# A two-helix minibinder against a DUF2383 domain

The starting design is a 64-residue minibinder whose two helices lie against a largely helical site on a DUF2383 domain-containing protein from Phaeodactylibacter. All structures and outcomes here are computed predictions, not laboratory measurements.

Target sequence: MTNPQEVIDALNDLLQQNVDARQGYEKARSDVEQSILESYLTDKVVQRQAFIEAITQEIITLGGSAKRETTVKGSLHHSWIDIKSALSSNDEEAVFEECVRGEKNSLKTYNKLLENTSWPASTKTMVLRQRDQIKVDLERADAMADALN

Starting binder sequence: SEEEARDMTRIRKNLLPFLQDQLQALQNSGDTSPRTQEAIKWLQMVISRIKAKLRRAAEEAARQ

Here is the predicted structure of the unmutated complex.
Amino acid sequence: MTNPQEVIDALNDLLQQNVDARQGYEKARSDVEQSILESYLTDKVVQRQAFIEAITQEIITLGGSAKRETTVKGSLHHSWIDIKSALSSNDEEAVFEECVRGEKNSLKTYNKLLENTSWPASTKTMVLRQRDQIKVDLERADAMADALN
Amino acid sequence: SEEEARDMTRIRKNLLPFLQDQLQALQNSGDTSPRTQEAIKWLQMVISRIKAKLRRAAEEAARQ
Repeated sequence: MTNPQEVIDALNDLLQQNVDARQGYEKARSDVEQSILESYLTDKVVQRQAFIEAITQEIITLGGSAKRETTVKGSLHHSWIDIKSALSSNDEEAVFEECVRGEKNSLKTYNKLLENTSWPASTKTMVLRQRDQIKVDLERADAMADALN
Repeated sequence: SEEEARDMTRIRKNLLPFLQDQLQALQNSGDTSPRTQEAIKWLQMVISRIKAKLRRAAEEAARQ
């Protein structure tokens, strides 16, 4: 009886995390001058928008209501705040280090919800694909930060 | 740690061809804008550093 609502609630948690992440990447993109960083951050904004759209569609398909608002006080919404601070230093390594931290937080949330939620098969496939893309992005950001150190 | 070092070597080996493809695409684009030239120089520097780190890791592994 509560199983469908449990899935909708988990998807809304992922949705809000992705909205906050997209906003953080958008702000970071507007602050960078270096074209490779701008391109990288643009790709992250596009990816997060695609995740948001897929999650929203799954919520609607399950009969739920998507909550696309930036997170309220006490949420995980500020996992990306430090990207803004790093960009003020004009330091490419620091940008990738903050991306690593943000992607680690995203990965933890995806893994926690995958472990603790009873997903319909198609929904789980979508969430797993998004998690795997985040893991690849984390690895790339980590190697970039290391190379720039 | 040794596990972290092996993971980073694997990640660098996978990242290197991706960056080299991006560099080649920019060089082949015919775009001579200052922004594109900056990106080329930046990619060349990063690729060089990743290669140096991979070379050092191979030398260290050979001593063991």

On binder helix 1, M8, I11, L15, F18 and L19 cover target E139, R140, A143 and M144, while R10 and R12 form salt bridges with target E139 and D146. On helix 2, W42 lies against target I36, F96, M144 and L148, with A39, L43 and V46 alongside. Binder R35 pairs with target E38 at one end of this helix. Toward the other, R49, I50 and K53 meet the target's C-terminal residues.

Each candidate carries mutations in the binder and is compared with the parent sequence, the best design up to that point.

## The contact faces of both helices

Candidate 1, L43→V/R49→Y, is flagged for a possible loss of predicted affinity. In the parent sequence, L43 contacts target I36, and R49 donates hydrogen bonds to the backbone of target A147 and L148. Valine has less reach than leucine, and tyrosine lacks arginine's charge and multiple donors. The candidate cannot be placed reliably on the target, so its new contacts are unknown.

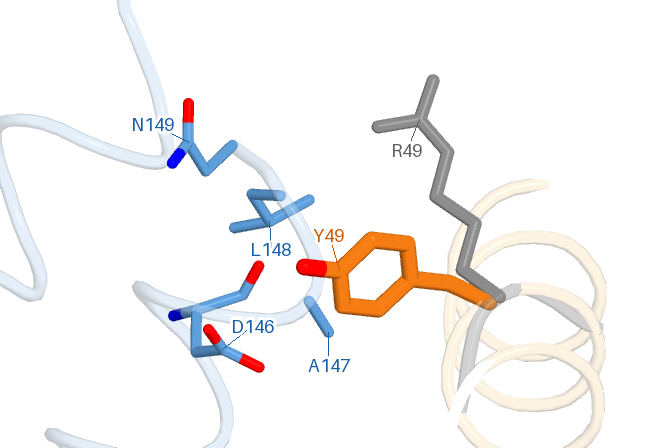
R49→Y overlaid on the parent's pose near target D146, A147, L148 and N149, with the old side chain gray, the new one orange and target residues blue. Only one of the repeated predictions is pictured each time, with dashes for its possible hydrogen bonds; the text goes by what most predictions agree on, which may be fewer bonds.

Once F18→D/M45→W is introduced, the binder is predicted to hold the target more loosely. F18 rests against target R140, whereas M45 only grazes target L148. Aspartate could in principle pair with the arginine, but it gives up the ring's broad surface, and tryptophan adds bulk at the interface edge. No dependable binding arrangement emerges to separate these effects.

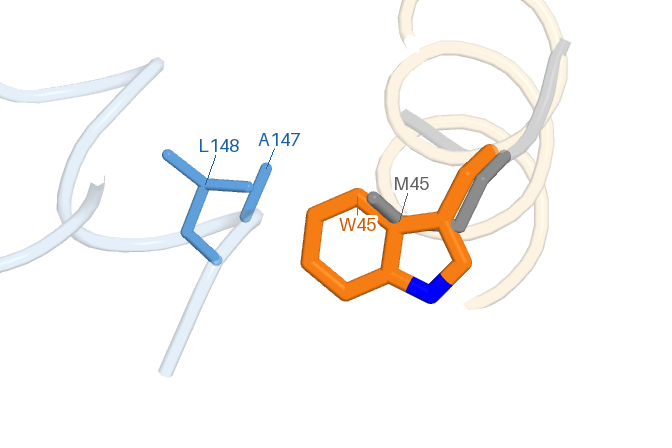
M45→W overlaid on the parent's pose beside target A147 and L148.

F18→E/W42→S is likely to be detrimental to binding relative to the parent sequence. It removes both the ring against target R140 and the large ring spanning target I36, F96, M144 and L148. The binder's position becomes uncertain, plausibly because a small polar serine leaves that hydrophobic patch uncovered.

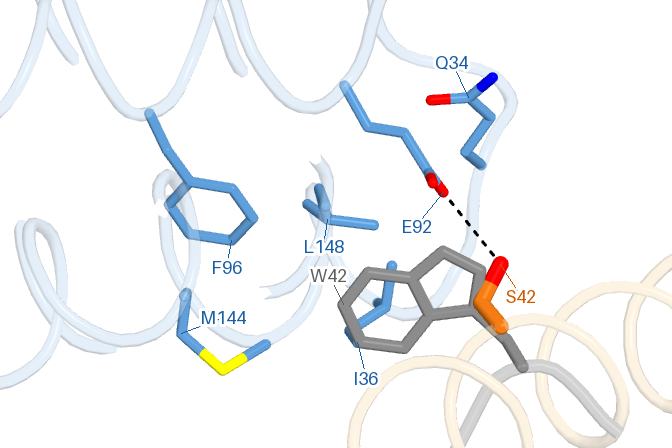
W42→S with target Q34, I36, E92, F96, M144 and L148.

The I11→E/R49→P candidate underperforms the parent sequence in predicted binding, and its placement is unresolved. I11 contacts target E139, so glutamate here would bring like charges together. Proline cannot reproduce the hydrogen bonds from R49 to the target backbone and tends to disrupt a helix. Either mutation could account for the result.

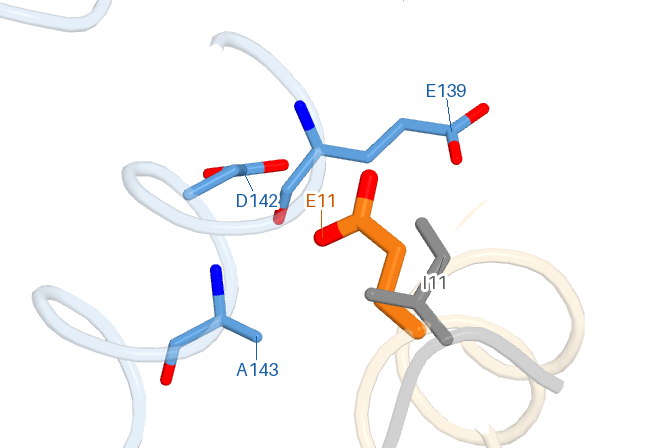
I11→E overlaid on the parent's pose near target E139, D142 and A143.

For F18→D/V46→A, the predicted effect on binding is unfavorable. The ring against target R140 is removed again, and the side chain contacting target M144 is shortened. No convincing complex is modelled. Every acidic replacement of F18 has fared poorly, which suggests that opposite charge is no substitute for the ring, although each came with a second mutation.

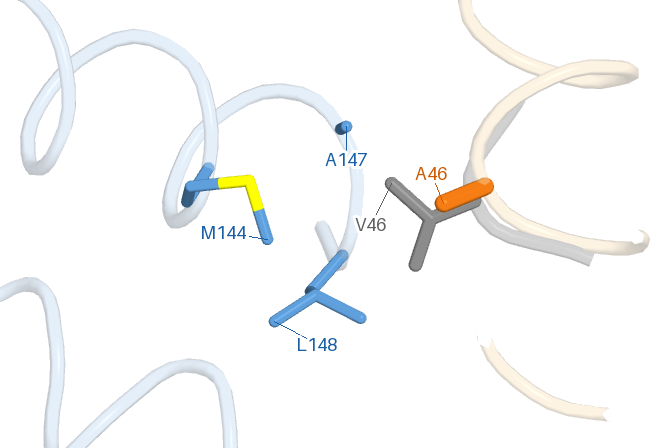
V46→A overlaid on the parent's pose near target M144, A147 and L148.

## The patch around target I36 and L148

Adding F18→Y/W42→Y should make binding tighter. Y18 keeps the contact with target R140. Y42 retains target I36 and L148, gives up F96 and M144, and reaches Q34. Elsewhere, binder E38 gains a hydrogen bond to target S35, I11 reaches target A143, M8 shifts from target A143 to D146, and K53 loses its salt bridge to target D146. Keeping both positions aromatic may preserve the packing while letting the helices settle differently. Both mutations enter the parent sequence.

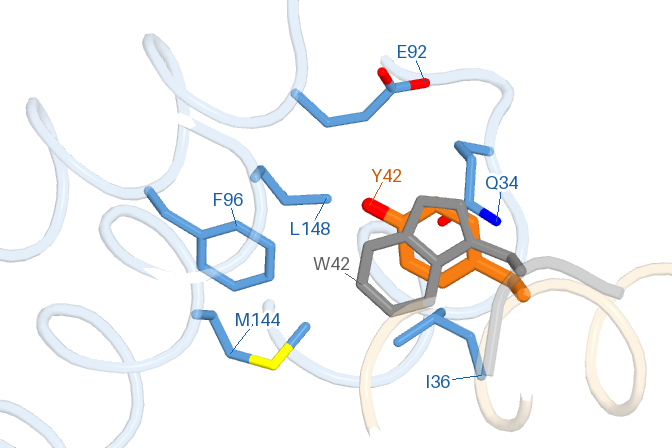
W42→Y with target Q34, I36, E92, F96, M144 and L148.

I11→V/Y42→H is marked as a possible loss in computed affinity. V11 keeps target E139 but no longer reaches A143. H42 hydrogen-bonds to target Q34 and E92 and still touches I36, but loses L148. Binder Y18 gains a hydrogen bond to target D43 and K53 recovers its salt bridge, while contacts with target S35 lapse. The added polar interactions apparently do not repay the lost packing.

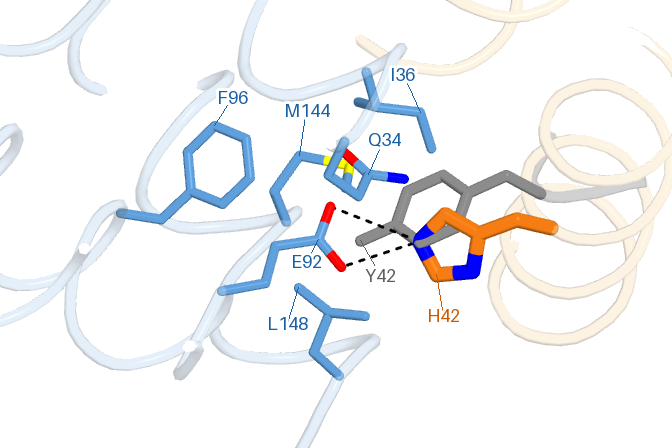
Y42→H with target Q34, I36, E92, F96, M144 and L148.

With Y42→F/R55→K in place, the binder is expected to grip the target more tightly. F42 keeps target Q34, I36 and L148 and adds E92 and M144. Binder V46 also reaches target L148, and R35 gains a hydrogen bond to the backbone of target E33, although the bond from binder E38 to target S35 is lost. Position 55 makes no lasting contact with either side chain, so a better fit of the hydroxyl-free ring is the likelier, though untested, explanation. Both mutations are carried forward.

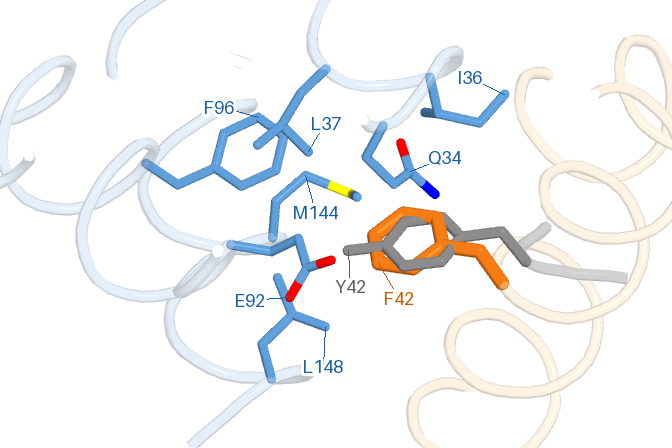
Y42→F with target Q34, I36, L37, E92, F96, M144 and L148.

## The polar flanks of the interface

R35→K/R49→W is likely to be strongly detrimental to binding. R35 engages the target's E33 backbone, S35 and E38, while R49 hydrogen-bonds to the backbone of target A147 and L148. Lysine keeps the charge but lacks arginine's flat array of donors, and tryptophan is bulky and neutral. The binder has no well-defined position, perhaps because both ends of helix 2 lose their anchoring together.

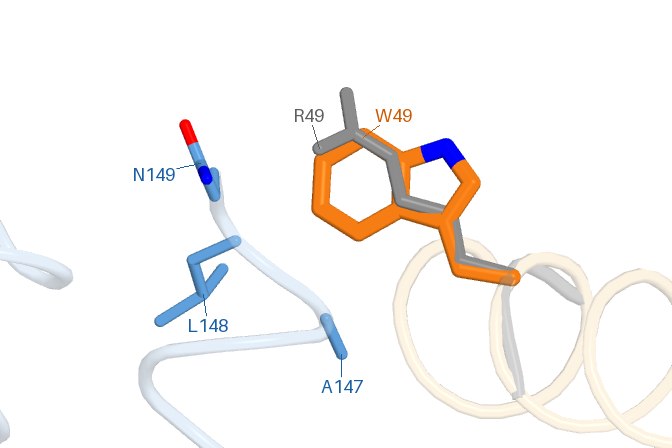
R49→W overlaid on the parent's pose near target A147, L148 and N149.

In predicted binding, M8→Q/K53→E falls short of the parent sequence. M8 had contacted target A143 and K53 had formed a salt bridge with target D146; neither replacement maintains a contact. Glutamine is a more polar partner for the alanine, and glutamate probably meets repulsion from the aspartate.

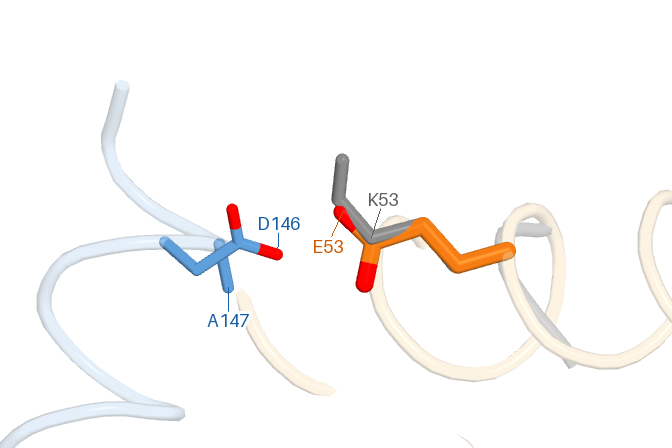
K53→E beside target D146 and A147.

The prediction for R35→N/F42→Y is strongly unfavorable, with no trustworthy placement on the target. Asparagine is short and neutral, so it cannot replace the salt bridge from R35 to target E38. Tyrosine returns a hydroxyl to the ring that covers target I36, M144 and L148. Y42 was accommodated in an earlier parent sequence, so it seems unlikely to explain so large a loss alone.

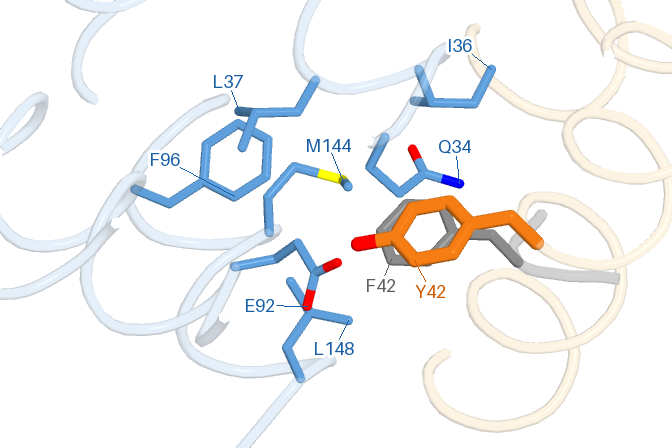
F42→Y with target Q34, I36, L37, E92, F96, M144 and L148.

Adding Y18→W/R35→Q should make binding much weaker. W18 only skims target R140, against which Y18 had rested, so a larger ring does not bring more contact. Q35 loses the bonds to target E33 and E38 and merely brushes S35. Both helices give up interactions, and their shares of the loss cannot be separated.

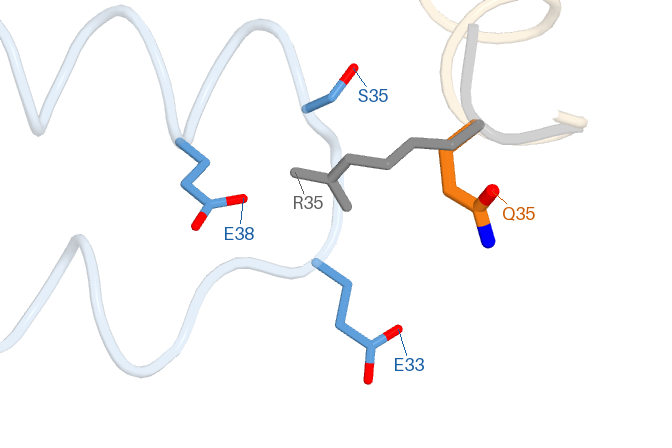
R35→Q near target E33, S35 and E38.

## The rim and centre of the binding face

L26→T/A39→G is flagged for a possible gain in predicted affinity. L26 had only a marginal contact with target I36, and T26 has no persistent one. A39 rested against target I36, whereas G39 lightly touches S35 and I36. Smaller residues might let the binder sit more comfortably here, but the contacts do not explain the gain. The parent sequence takes on both mutations.

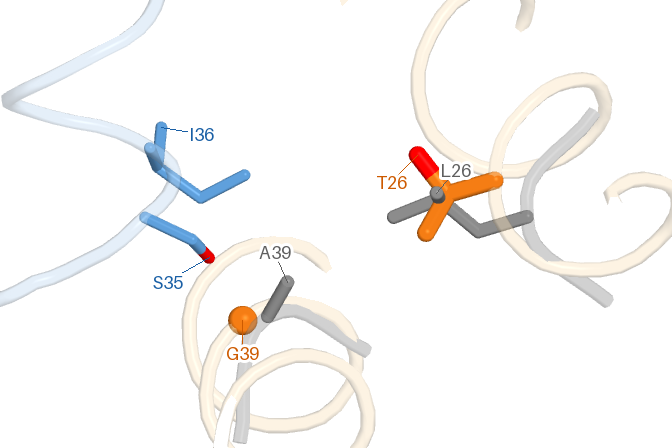
A39→G and L26→T near target S35 and I36.

Once L15→A/R35→Q is introduced, the binder is predicted to bind about as before, and the parent sequence is retained. L15 had covered target R140, A143 and M144, while A15 just grazes A143. Q35 loses the bonds to target E33 and E38 but has a backbone hydrogen bond with S35. Binder I11 picks up target A143, and M8 moves to target D146, which may partly compensate. Q35 is thus tolerated in this setting, hinting that W18 or the earlier parent sequence contributed to the large loss with Y18→W/R35→Q.

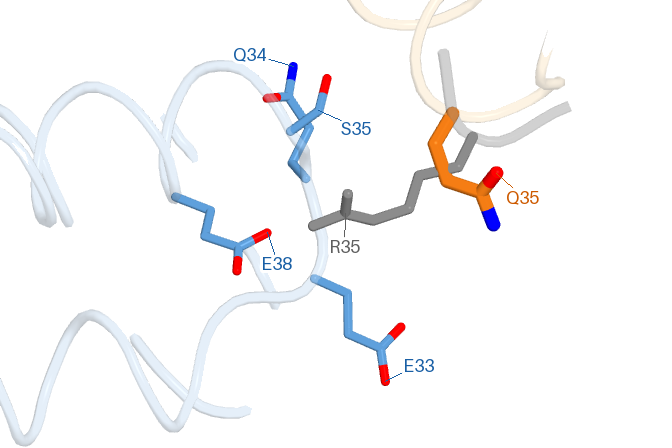
R35→Q with target E33, Q34, S35 and E38.

R10→H/F42→R is expected to be very damaging to binding, and the model finds no settled arrangement. Histidine is shorter than R10 and mostly uncharged, making it a poor salt-bridge partner for target E139. Arginine at position 42 would put a charge against target I36, M144 and L148, a cost that nearby E92 may be unable to offset.

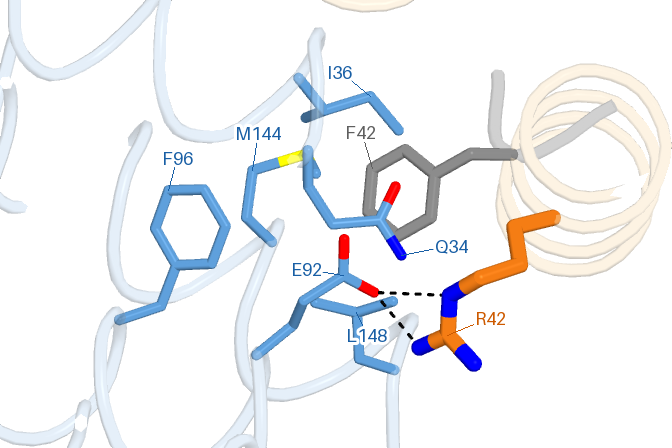
F42→R with target Q34, I36, E92, F96, M144 and L148.

## The target's acidic C-terminal helix

The R49→Y/K53→E candidate greatly underperforms the parent sequence in computed binding and cannot be positioned with confidence. It removes the side chains that hydrogen-bond to the backbone of target A147 and pair with target D146. The C-terminal end of a helix exposes carbonyl oxygens and generally favors positive neighbors, so exchanging two basic residues for a neutral and an acidic one plausibly suits it badly.

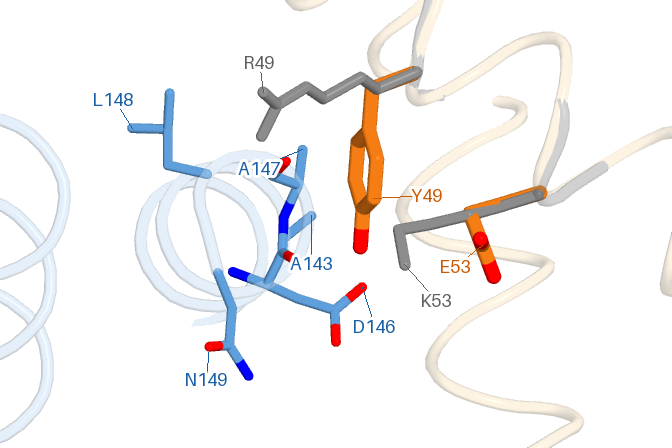
R49→Y and K53→E overlaid on the parent's pose near target A143, D146, A147, L148 and N149.

For I11→K/I50→V, the predicted effect on binding is favorable. K11 keeps the contact that isoleucine made with target E139 and adds a salt bridge to D142. V50 only brushes target A147, against which I50 had rested. Binder M8 gains target D146, while M45 loses target L148 and K53 loses its salt bridge. The new charge pair is the most plausible benefit, consistent with the poor result for glutamate at position 11, though neither was tested alone. Both mutations are kept.

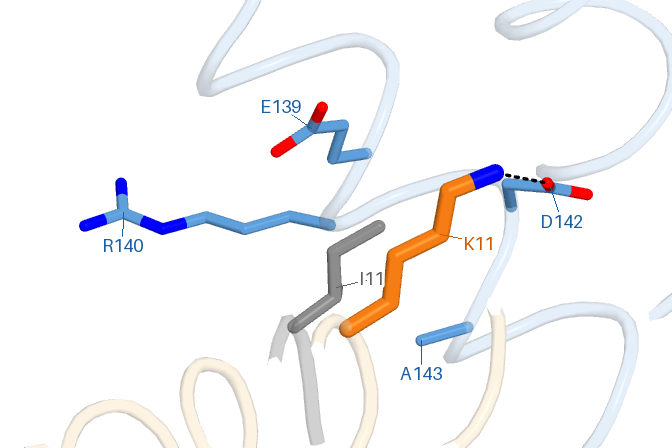
I11→K with target E139, R140, D142 and A143.

## What the predictions favor

The best design overall differs from the start by I11→K/F18→Y/L26→T/A39→G/W42→F/I50→V/R55→K. It is predicted to bind far better than the starting design, and its interface is modelled with confidence.

Final binder sequence: SEEEARDMTRKRKNLLPYLQDQLQATQNSGDTSPRTQEGIKFLQMVISRVKAKLKRAAEEAARQ

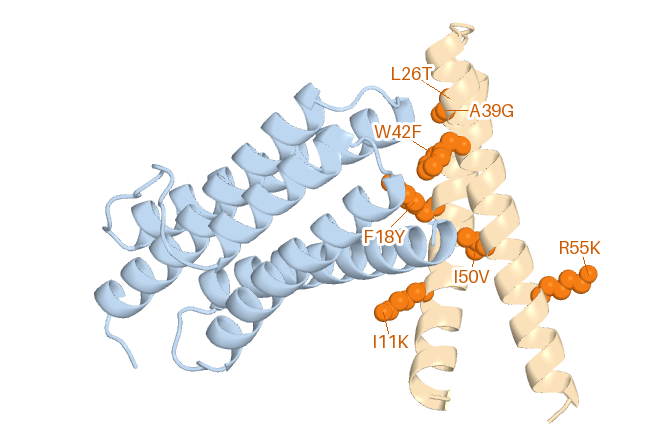
The final complex, with the target pale blue, the binder pale orange and side chains that differ from the start as orange spheres.

The predictions favor a hydrophobic centre, with phenylalanine at binder position 42 covering target I36, M144 and L148, supported by L19, L43 and V46. On helix 1, they favor tyrosine at position 18 against target R140. M8 and L15 cover target A143, although alanine at position 15 is tolerated in one pairing. Small residues at positions 26 and 39 are favored together near target I36, for reasons that remain unclear.

Around this centre, the modelled target prefers long, basic side chains: binder R10, K11 and R12 for target E139, D142 and D146, and R49 and K53 at the end of that same target helix. Binder R35 engages target E33, S35 and E38, though it is not indispensable in every setting.

Because mutations were always paired, the cautions are inferences. The predictions argue against acidic residues at binder positions 11, 18 and 53, tryptophan at 18, serine, histidine or arginine at 42, and an aromatic residue or proline in place of R49.